# Fitting a minibinder to a YceI family protein

This site on a YceI family protein from Rhodocyclales posed a problem of mixed chemistry. Methionine, valine, leucine, isoleucine and tryptophan side chains lay among glutamates, small polar residues and loop backbone. A binder had to cover greasy surface without depriving the neighbouring polar groups of water or other hydrogen-bond partners.

Target sequence: MHRPPLTRLALAGALAFGTAGGAWAVEYGTLDSAASTVGFRFSQMGVTLDGQFKRFSGQLRFDPAKPEAASTTVEVPLSGIDTGTAEGNDEAKAKTWFDTAAHPVARFVSSGVKPLGANRYEVAGELTIKGNRRAVSFPVTYTPGPSAASFDGSLTLNRTDFGIGEGEWSSAEIVAHKVEVVFHLVAKPLAP

Starting binder, a helical protein of 64 residues: MSEKLREFLEEIEELWEEIKKRAKREGRKELSPEDKEELKRLFRKYFPQNWKFFLDVYEKKLRE

Predicted starting complex, target first:
Amino acid sequence: MHRPPLTRLALAGALAFGTAGGAWAVEYGTLDSAASTVGFRFSQMGVTLDGQFKRFSGQLRFDPAKPEAASTTVEVPLSGIDTGTAEGNDEAKAKTWFDTAAHPVARFVSSGVKPLGANRYEVAGELTIKGNRRAVSFPVTYTPGPSAASFDGSLTLNRTDFGIGEGEWSSAEIVAHKVEVVFHLVAKPLAP
Amino acid sequence: MSEKLREFLEEIEELWEEIKKRAKREGRKELSPEDKEELKRLFRKYFPQNWKFFLDVYEKKLRE
Repeated sequence: MHRPPLTRLALAGALAFGTAGGAWAVEYGTLDSAASTVGFRFSQMGVTLDGQFKRFSGQLRFDPAKPEAASTTVEVPLSGIDTGTAEGNDEAKAKTWFDTAAHPVARFVSSGVKPLGANRYEVAGELTIKGNRRAVSFPVTYTPGPSAASFDGSLTLNRTDFGIGEGEWSSAEIVAHKVEVVFHLVAKPLAP
Repeated sequence: MSEKLREFLEEIEELWEEIKKRAKREGRKELSPEDKEELKRLFRKYFPQNWKFFLDVYEKKLRE
């Protein structure tokens, strides 16, 4: 008895069930933003600080049998930043930081996906923040589930590559240049 | 780095060392009212639009 892919015409030929070895191809669609998180971590004056973006949207096309054909686009309205304080949120939106009045949305568009084994994938693409576009690449772990899958990963950014924190704020002595982005993305399978 | 930023870093390092010594001597893990006023004055001198955020960061810094 082989495991799927199933065919509707093979039912009669595989008395125990229809049979051939392999996994169903599964595609995923719209990200479930209520179940997903996008967080970040950075250092100011030697103190580790955490924040998150509570609102974002995205599309994910992913079939684990054909991972190189996968694609994703994620958009994050930057006005949804949560630094833990109202003052931090206001600062982050200001012209010297994200300048959300002129650049309201950060966007990631994938350009390639390579399997790394054990449900891990190297995802490459272009990240645009504050009008600055940069190529990024980062590992993602895929966890399948009966009603949804999750995609977990992290990447380290240099905020000055995006013009985030200008003038006196460009100094690493006040705010470190490295920002770690950590994400947990949940998506449901698309209906056939 | 600007001369203003360098002055800030020197002043905050000196003040912070003094605050840490006082807090340790008194067994405190939180800023005293005196500590907060000294920090507030310094942060307002260099960052008048952001001093509350700096104060929040330094309250966390003492607890660590």

All structures and outcomes here were computational predictions, and none was measured at the bench. Each design made one replacement in the parent, meaning the best binder up to that point, and was judged against it.

## The third helix and the tail

In the prediction, F54->L appeared to compromise binding. The parent's F54, on the third helix, rested against target M45, W169 and I174. With leucine there, the binder could not be placed reliably, so there were no new contacts to inspect. Leucine is also hydrophobic, which suggested that reach or shape mattered in addition to greasiness.

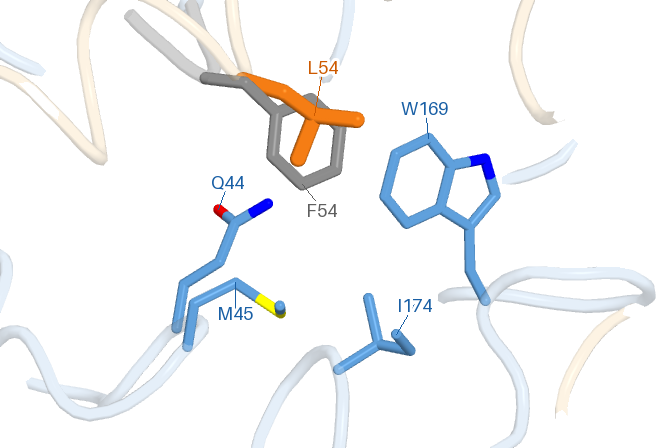
F54->L near target Q44, M45, W169 and I174, with the old side chain in gray, the new one in orange and target residues in blue. These views use one predicted model apiece and draw its polar contacts as dashes; the text goes by what most predictions agree on, which may be fewer bonds.

The model suggested that E64->Q left affinity higher than before. The binder's terminal glutamate had only grazed target V47 and T48, and glutamine brushed the same pair plus G46. The replacement removed a negative charge, but such faint contacts did not explain the gain. This design became the parent.

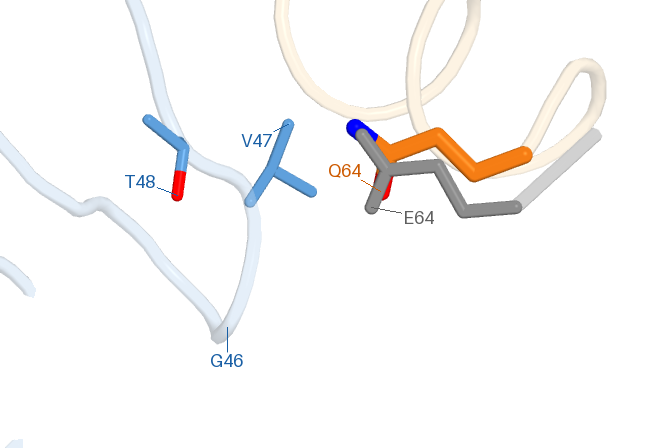
E64->Q beside target G46, V47 and T48.

## The loop and the helices facing the target

With N50->L included, the binder was expected to fall far behind the parent. N50, in the binder loop before the third helix, had lain against target W169 and formed a hydrogen bond with it. The leucine design had no dependable binding geometry. Leucine is close to asparagine in size but lacks its amide, so lost hydrogen bonding, or a change in loop shape, was a plausible cause.

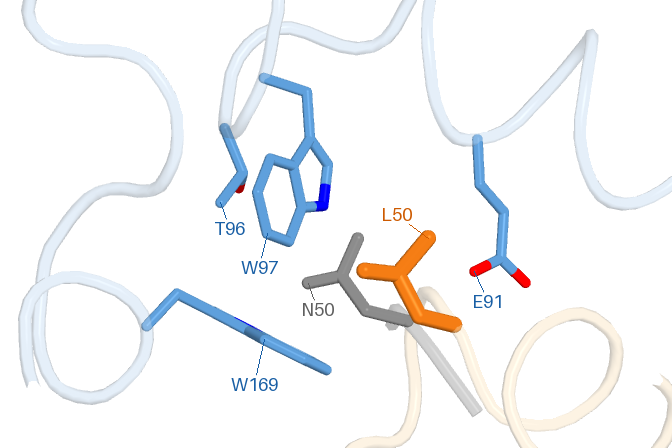
N50->L laid onto the parent's pose, with target E91, T96, W97 and W169.

When F8->Y was introduced, predicted binding weakened greatly. F8 on the binder's first helix had touched target I174, and with tyrosine the complex became uncertain. Tyrosine adds only a hydroxyl, which may have been crowded or buried without a partner.

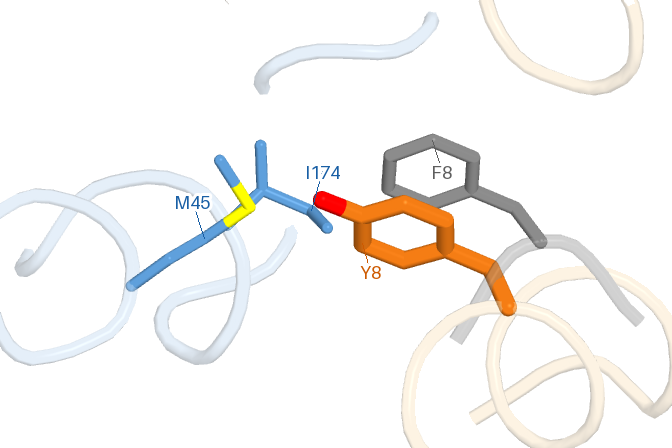
F8->Y next to target M45 and I174.

As computed, V57->L appeared to impair binding. V57 on the binder's third helix had contacted target Q44 and V47, and leucine reached M45 and L49 as well. Elsewhere, however, binder F47 lost target I174 and binder F53 lost target L49. The larger side chain may have gained its contacts by unseating other residues, a reason to inspect the whole interface after any replacement.

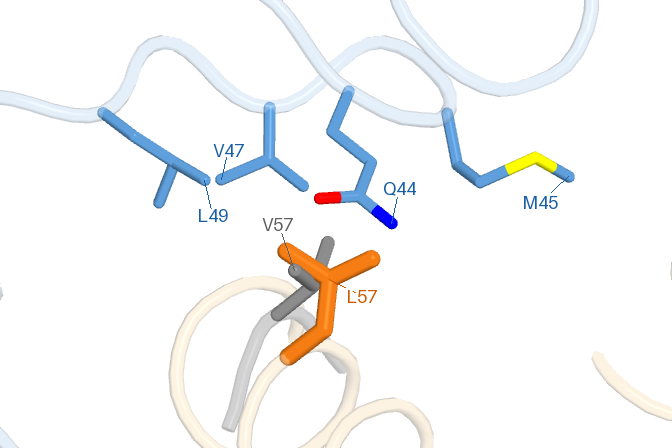
V57->L among target Q44, M45, V47 and L49.

The model put affinity far below the parent's for F54->E. Where the binder's phenyl ring had met target M45, W169 and I174, no trustworthy arrangement remained. Burying a carboxylate among nonpolar groups costs it its hydration, which probably explained why glutamate fared worse than leucine had.

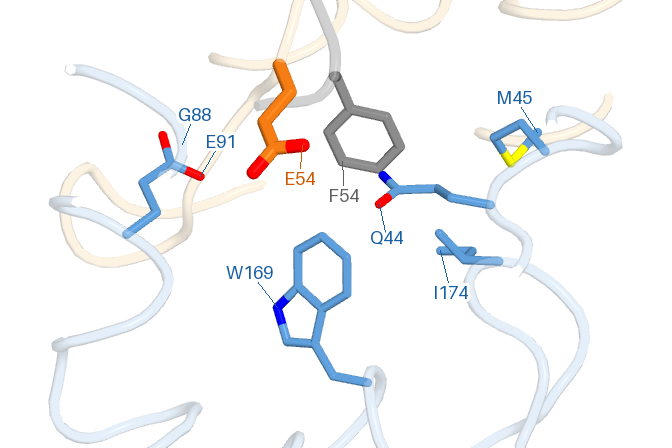
F54->E superimposed on the parent's pose, with target Q44, M45, E91, W169 and I174.

## The first helix and the aromatic side chains

Carrying L5->Q, the binder was predicted to outbind the parent. L5 on the first helix had simply leaned on target I174. Glutamine kept that contact and added hydrogen bonds to target S170 and the backbone of G167. Binder F8 also gained target M45, and binder L9 gained target I174. Glutamine seemed to suit this boundary between greasy and polar surface, since its methylenes can pack while its amide bonds to the target loop. Q5 was carried forward with Q64.

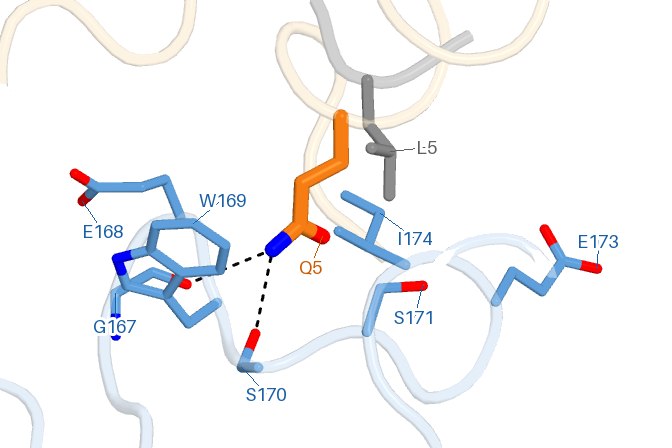
L5->Q along the target loop containing G167, W169, S170 and I174.

Once F47->V was made, modelled binding dropped steeply. From the binder loop, F47 had spanned target E168, W169 and I174, whereas the valine design found no convincing position. A short, branched side chain probably could not cover the same surface.

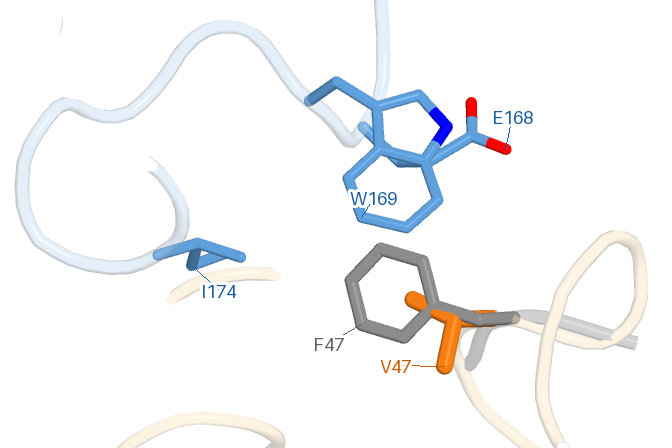
F47->V laid onto the parent's pose, facing target E168, W169 and I174.

By the prediction, F53->Q appeared to compromise binding severely. F53 on the binder's third helix had sat against target Q44, L49 and G88, and the new complex was too uncertain to read. A flat ring can lie close to the backbone at a glycine, and a flexible polar side chain was probably a poor substitute.

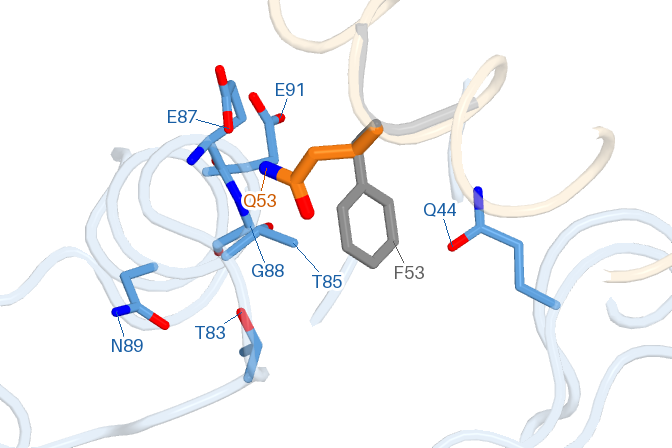
F53->Q overlaid on the parent's pose, near target Q44, T83, G88 and E91.

The model suggested that M1->E left affinity about where it was. The binder's first residue had made only glancing contact with target S171 and E173. Glutamate put a negative charge near target E173, but a chain end can probably move enough to ease such repulsion. The parent kept M1.

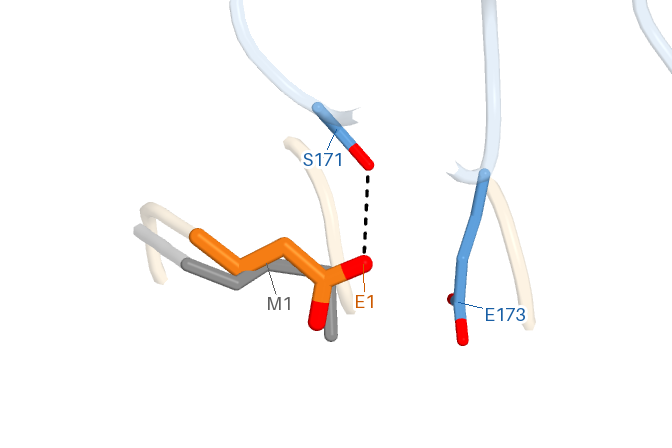
M1->E near target S171 and E173.

As long as F8->L was present, the binder was expected to trail the parent badly. In this parent F8 touched both target M45 and I174, and leucine left the docking unresolved. With tyrosine and leucine both disfavoured, the position seemed to need a ring that was large and wholly nonpolar.

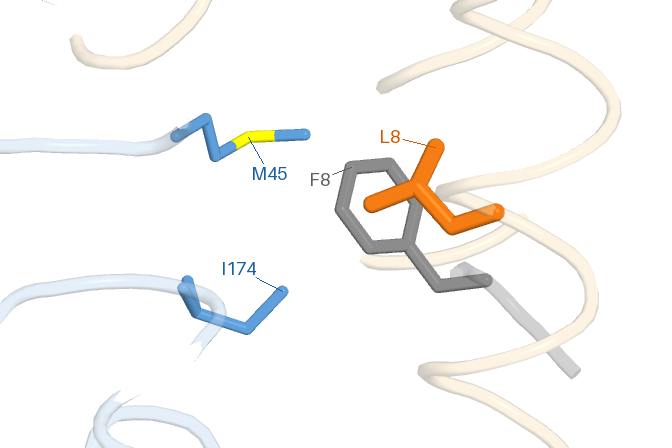
F8->L opposite target M45 and I174.

Introducing L9->N made predicted binding much weaker. L9 on the binder's first helix had lain against target E173 and I174, and the asparagine design gave no reliable complex. Asparagine offers less nonpolar surface and is a poorer helix former, and either property could have contributed.

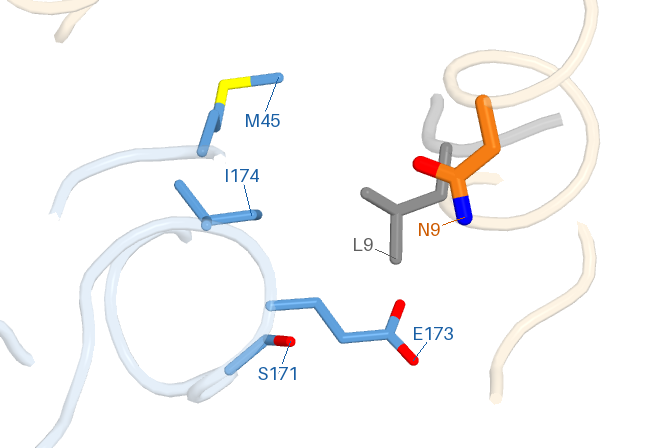
L9->N with target M45, S171, E173 and I174.

In the calculation, F47->M appeared to damage binding heavily. The ring in the binder loop had covered target E168, W169 and I174, and with methionine the binder's placement was again in doubt. Methionine reaches farther than valine, so length and hydrophobicity apparently could not stand in for a broad aromatic face.

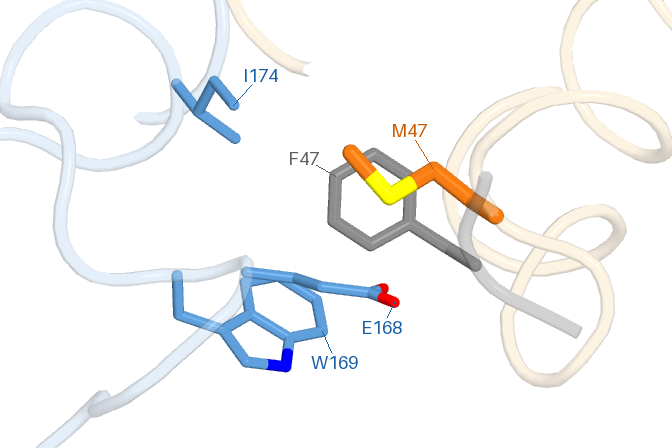
F47->M beside target E168, W169 and I174.

## The third helix and the loop leading into it

The model indicated that F54->M raised affinity above the parent's. In this parent, F54 contacted target M45 and W169. Methionine kept both and added target Q44, although binder D56 now sat near the like-charged target E87. An unbranched, flexible, nonpolar chain may have fitted this space in a way that branched leucine and charged glutamate could not. M54 joined Q5 and Q64 in the parent.

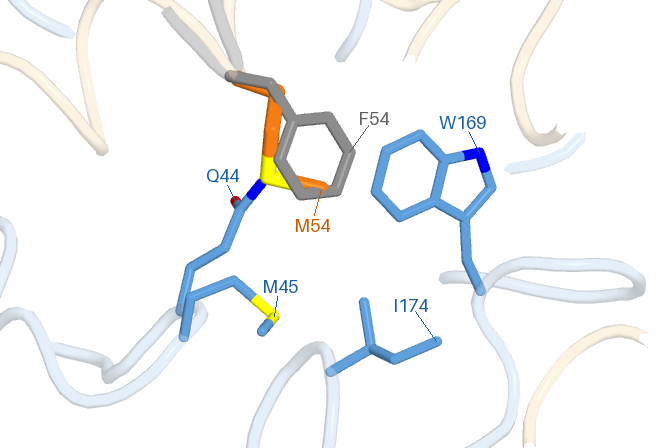
F54->M among target Q44, M45, W169 and I174.

With Q49->K included, the binder was predicted to underperform the parent by a wide margin. Q49 in the binder loop had scarcely reached target E168, and lysine made no consistent contact with the target. Binder M1 also lost target S171, and binder M54 lost target Q44. A positive charge near a glutamate thus did not guarantee a salt bridge, though these small changes left the size of the loss unexplained.

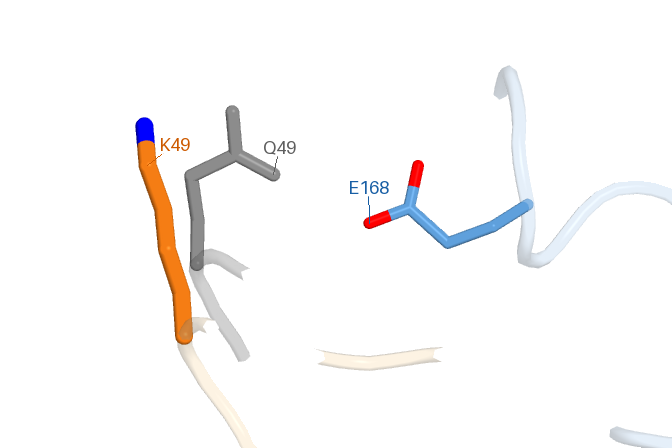
Q49->K near target E168.

When D56->Y was introduced, computed binding improved. D56 on the binder's third helix had held a negative charge close to target E87, whereas tyrosine rested on target T85. Relief of repulsion and new packing may both have helped, and this design could not separate them. Y56 was carried forward.

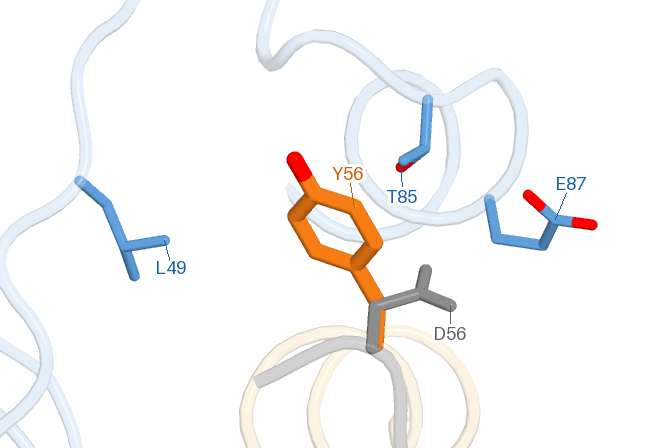
D56->Y with target L49, T85 and E87.

As modelled, M54->Q appeared to weaken binding sharply. Binder M54 had touched target Q44, M45 and W169. Glutamine kept W169 and formed a hydrogen bond with Q44, but lost M45. Binder N50 gained a hydrogen bond to target E91, while the backbones of binder K52 and F53 lost theirs to it, and binder F8 lost target I174. The new bonds apparently did not repay these losses, consistent with a need for nonpolar character at binder position 54.

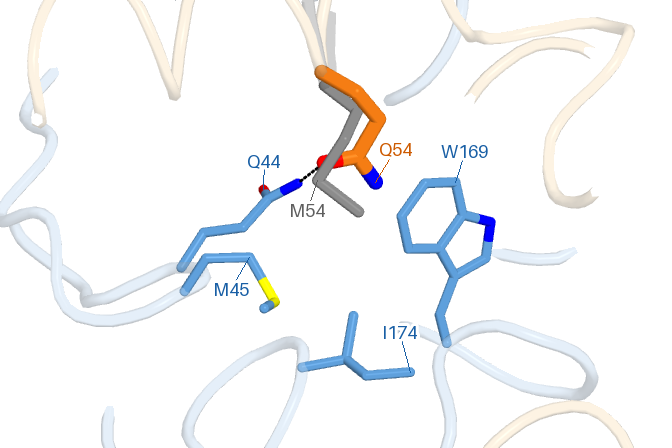
M54->Q facing target Q44, M45, W169 and I174.

The model suggested that F47->M, now made in the parent carrying M54 and Y56, left affinity lower than before. Of the ring's target partners E168, W169 and I174, methionine retained only W169. The binder's first helix also changed partners. Its K4 gained a salt bridge to target E168, and its K4 and Q5 both met target W169, but Q5 lost target I174 and its hydrogen bonds to G167 and S170. F47 may therefore have helped to keep that helix aligned with the target loop, and it was retained.

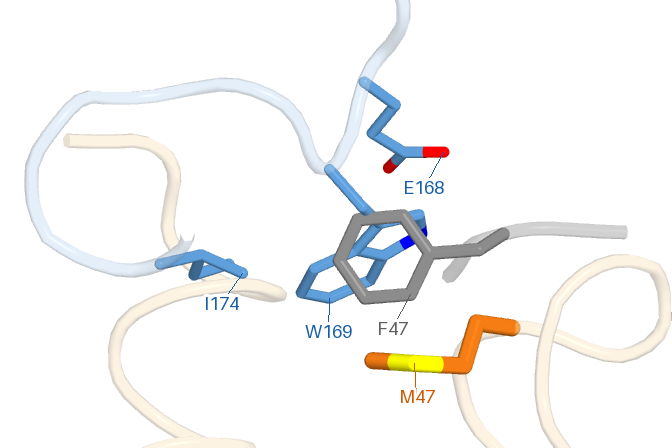
F47->M with target E168, W169 and I174.

## The whole interface

The best design overall carried L5->Q/F54->M/D56->Y/E64->Q. It was predicted to bind far better than the starting binder, and its interface was modelled with confidence.

Final sequence: MSEKQREFLEEIEELWEEIKKRAKREGRKELSPEDKEELKRLFRKYFPQNWKFMLYVYEKKLRQ

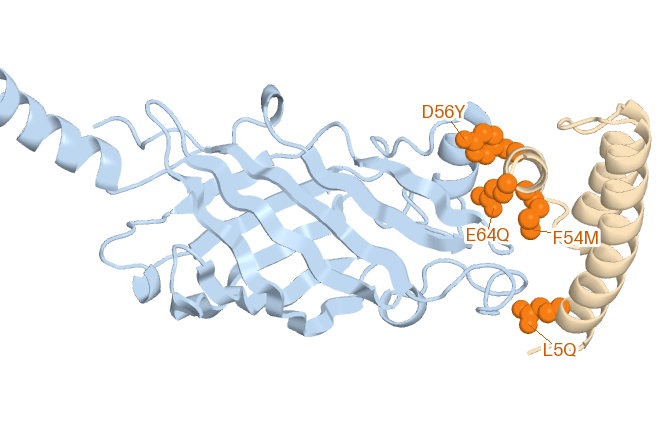
The final complex, with the target in pale blue, the binder in pale orange and the side chains that differ from the start as orange spheres.

The predictions favoured a carefully shaped nonpolar centre over target M45, W169 and I174. On the binder, that meant phenylalanine at 8 and 47, leucine at 9 and flexible methionine at 54. Another phenylalanine at 53 covered target Q44, L49, T83 and G88. At binder position 57, against target Q44 and V47, valine was preferred to the larger leucine.

Around that centre, they favoured polar groups with definite partners. Binder Q5 bonded to target G167 and S170, binder N50 ended up bonded to target T96 while touching E91 and W169, and the backbones of binder K52 and F53 bonded to target E91. Tyrosine at binder position 56 and glutamine at 64 were preferred to the original acids. Binder Y58, K60 and K61 completed the contact with target M45, V47 and L49, but were never varied.

The predictions argued against shrinking the binder's rings at 8 and 47, adding a hydroxyl at 8, placing polar side chains at 9, 53 or 54, or using leucine at 50 or 54. They also disfavoured lysine at 49, despite the acidic target surface nearby. Extra local contacts were a poor trade when they came at the cost of packing and hydrogen bonds elsewhere in the interface.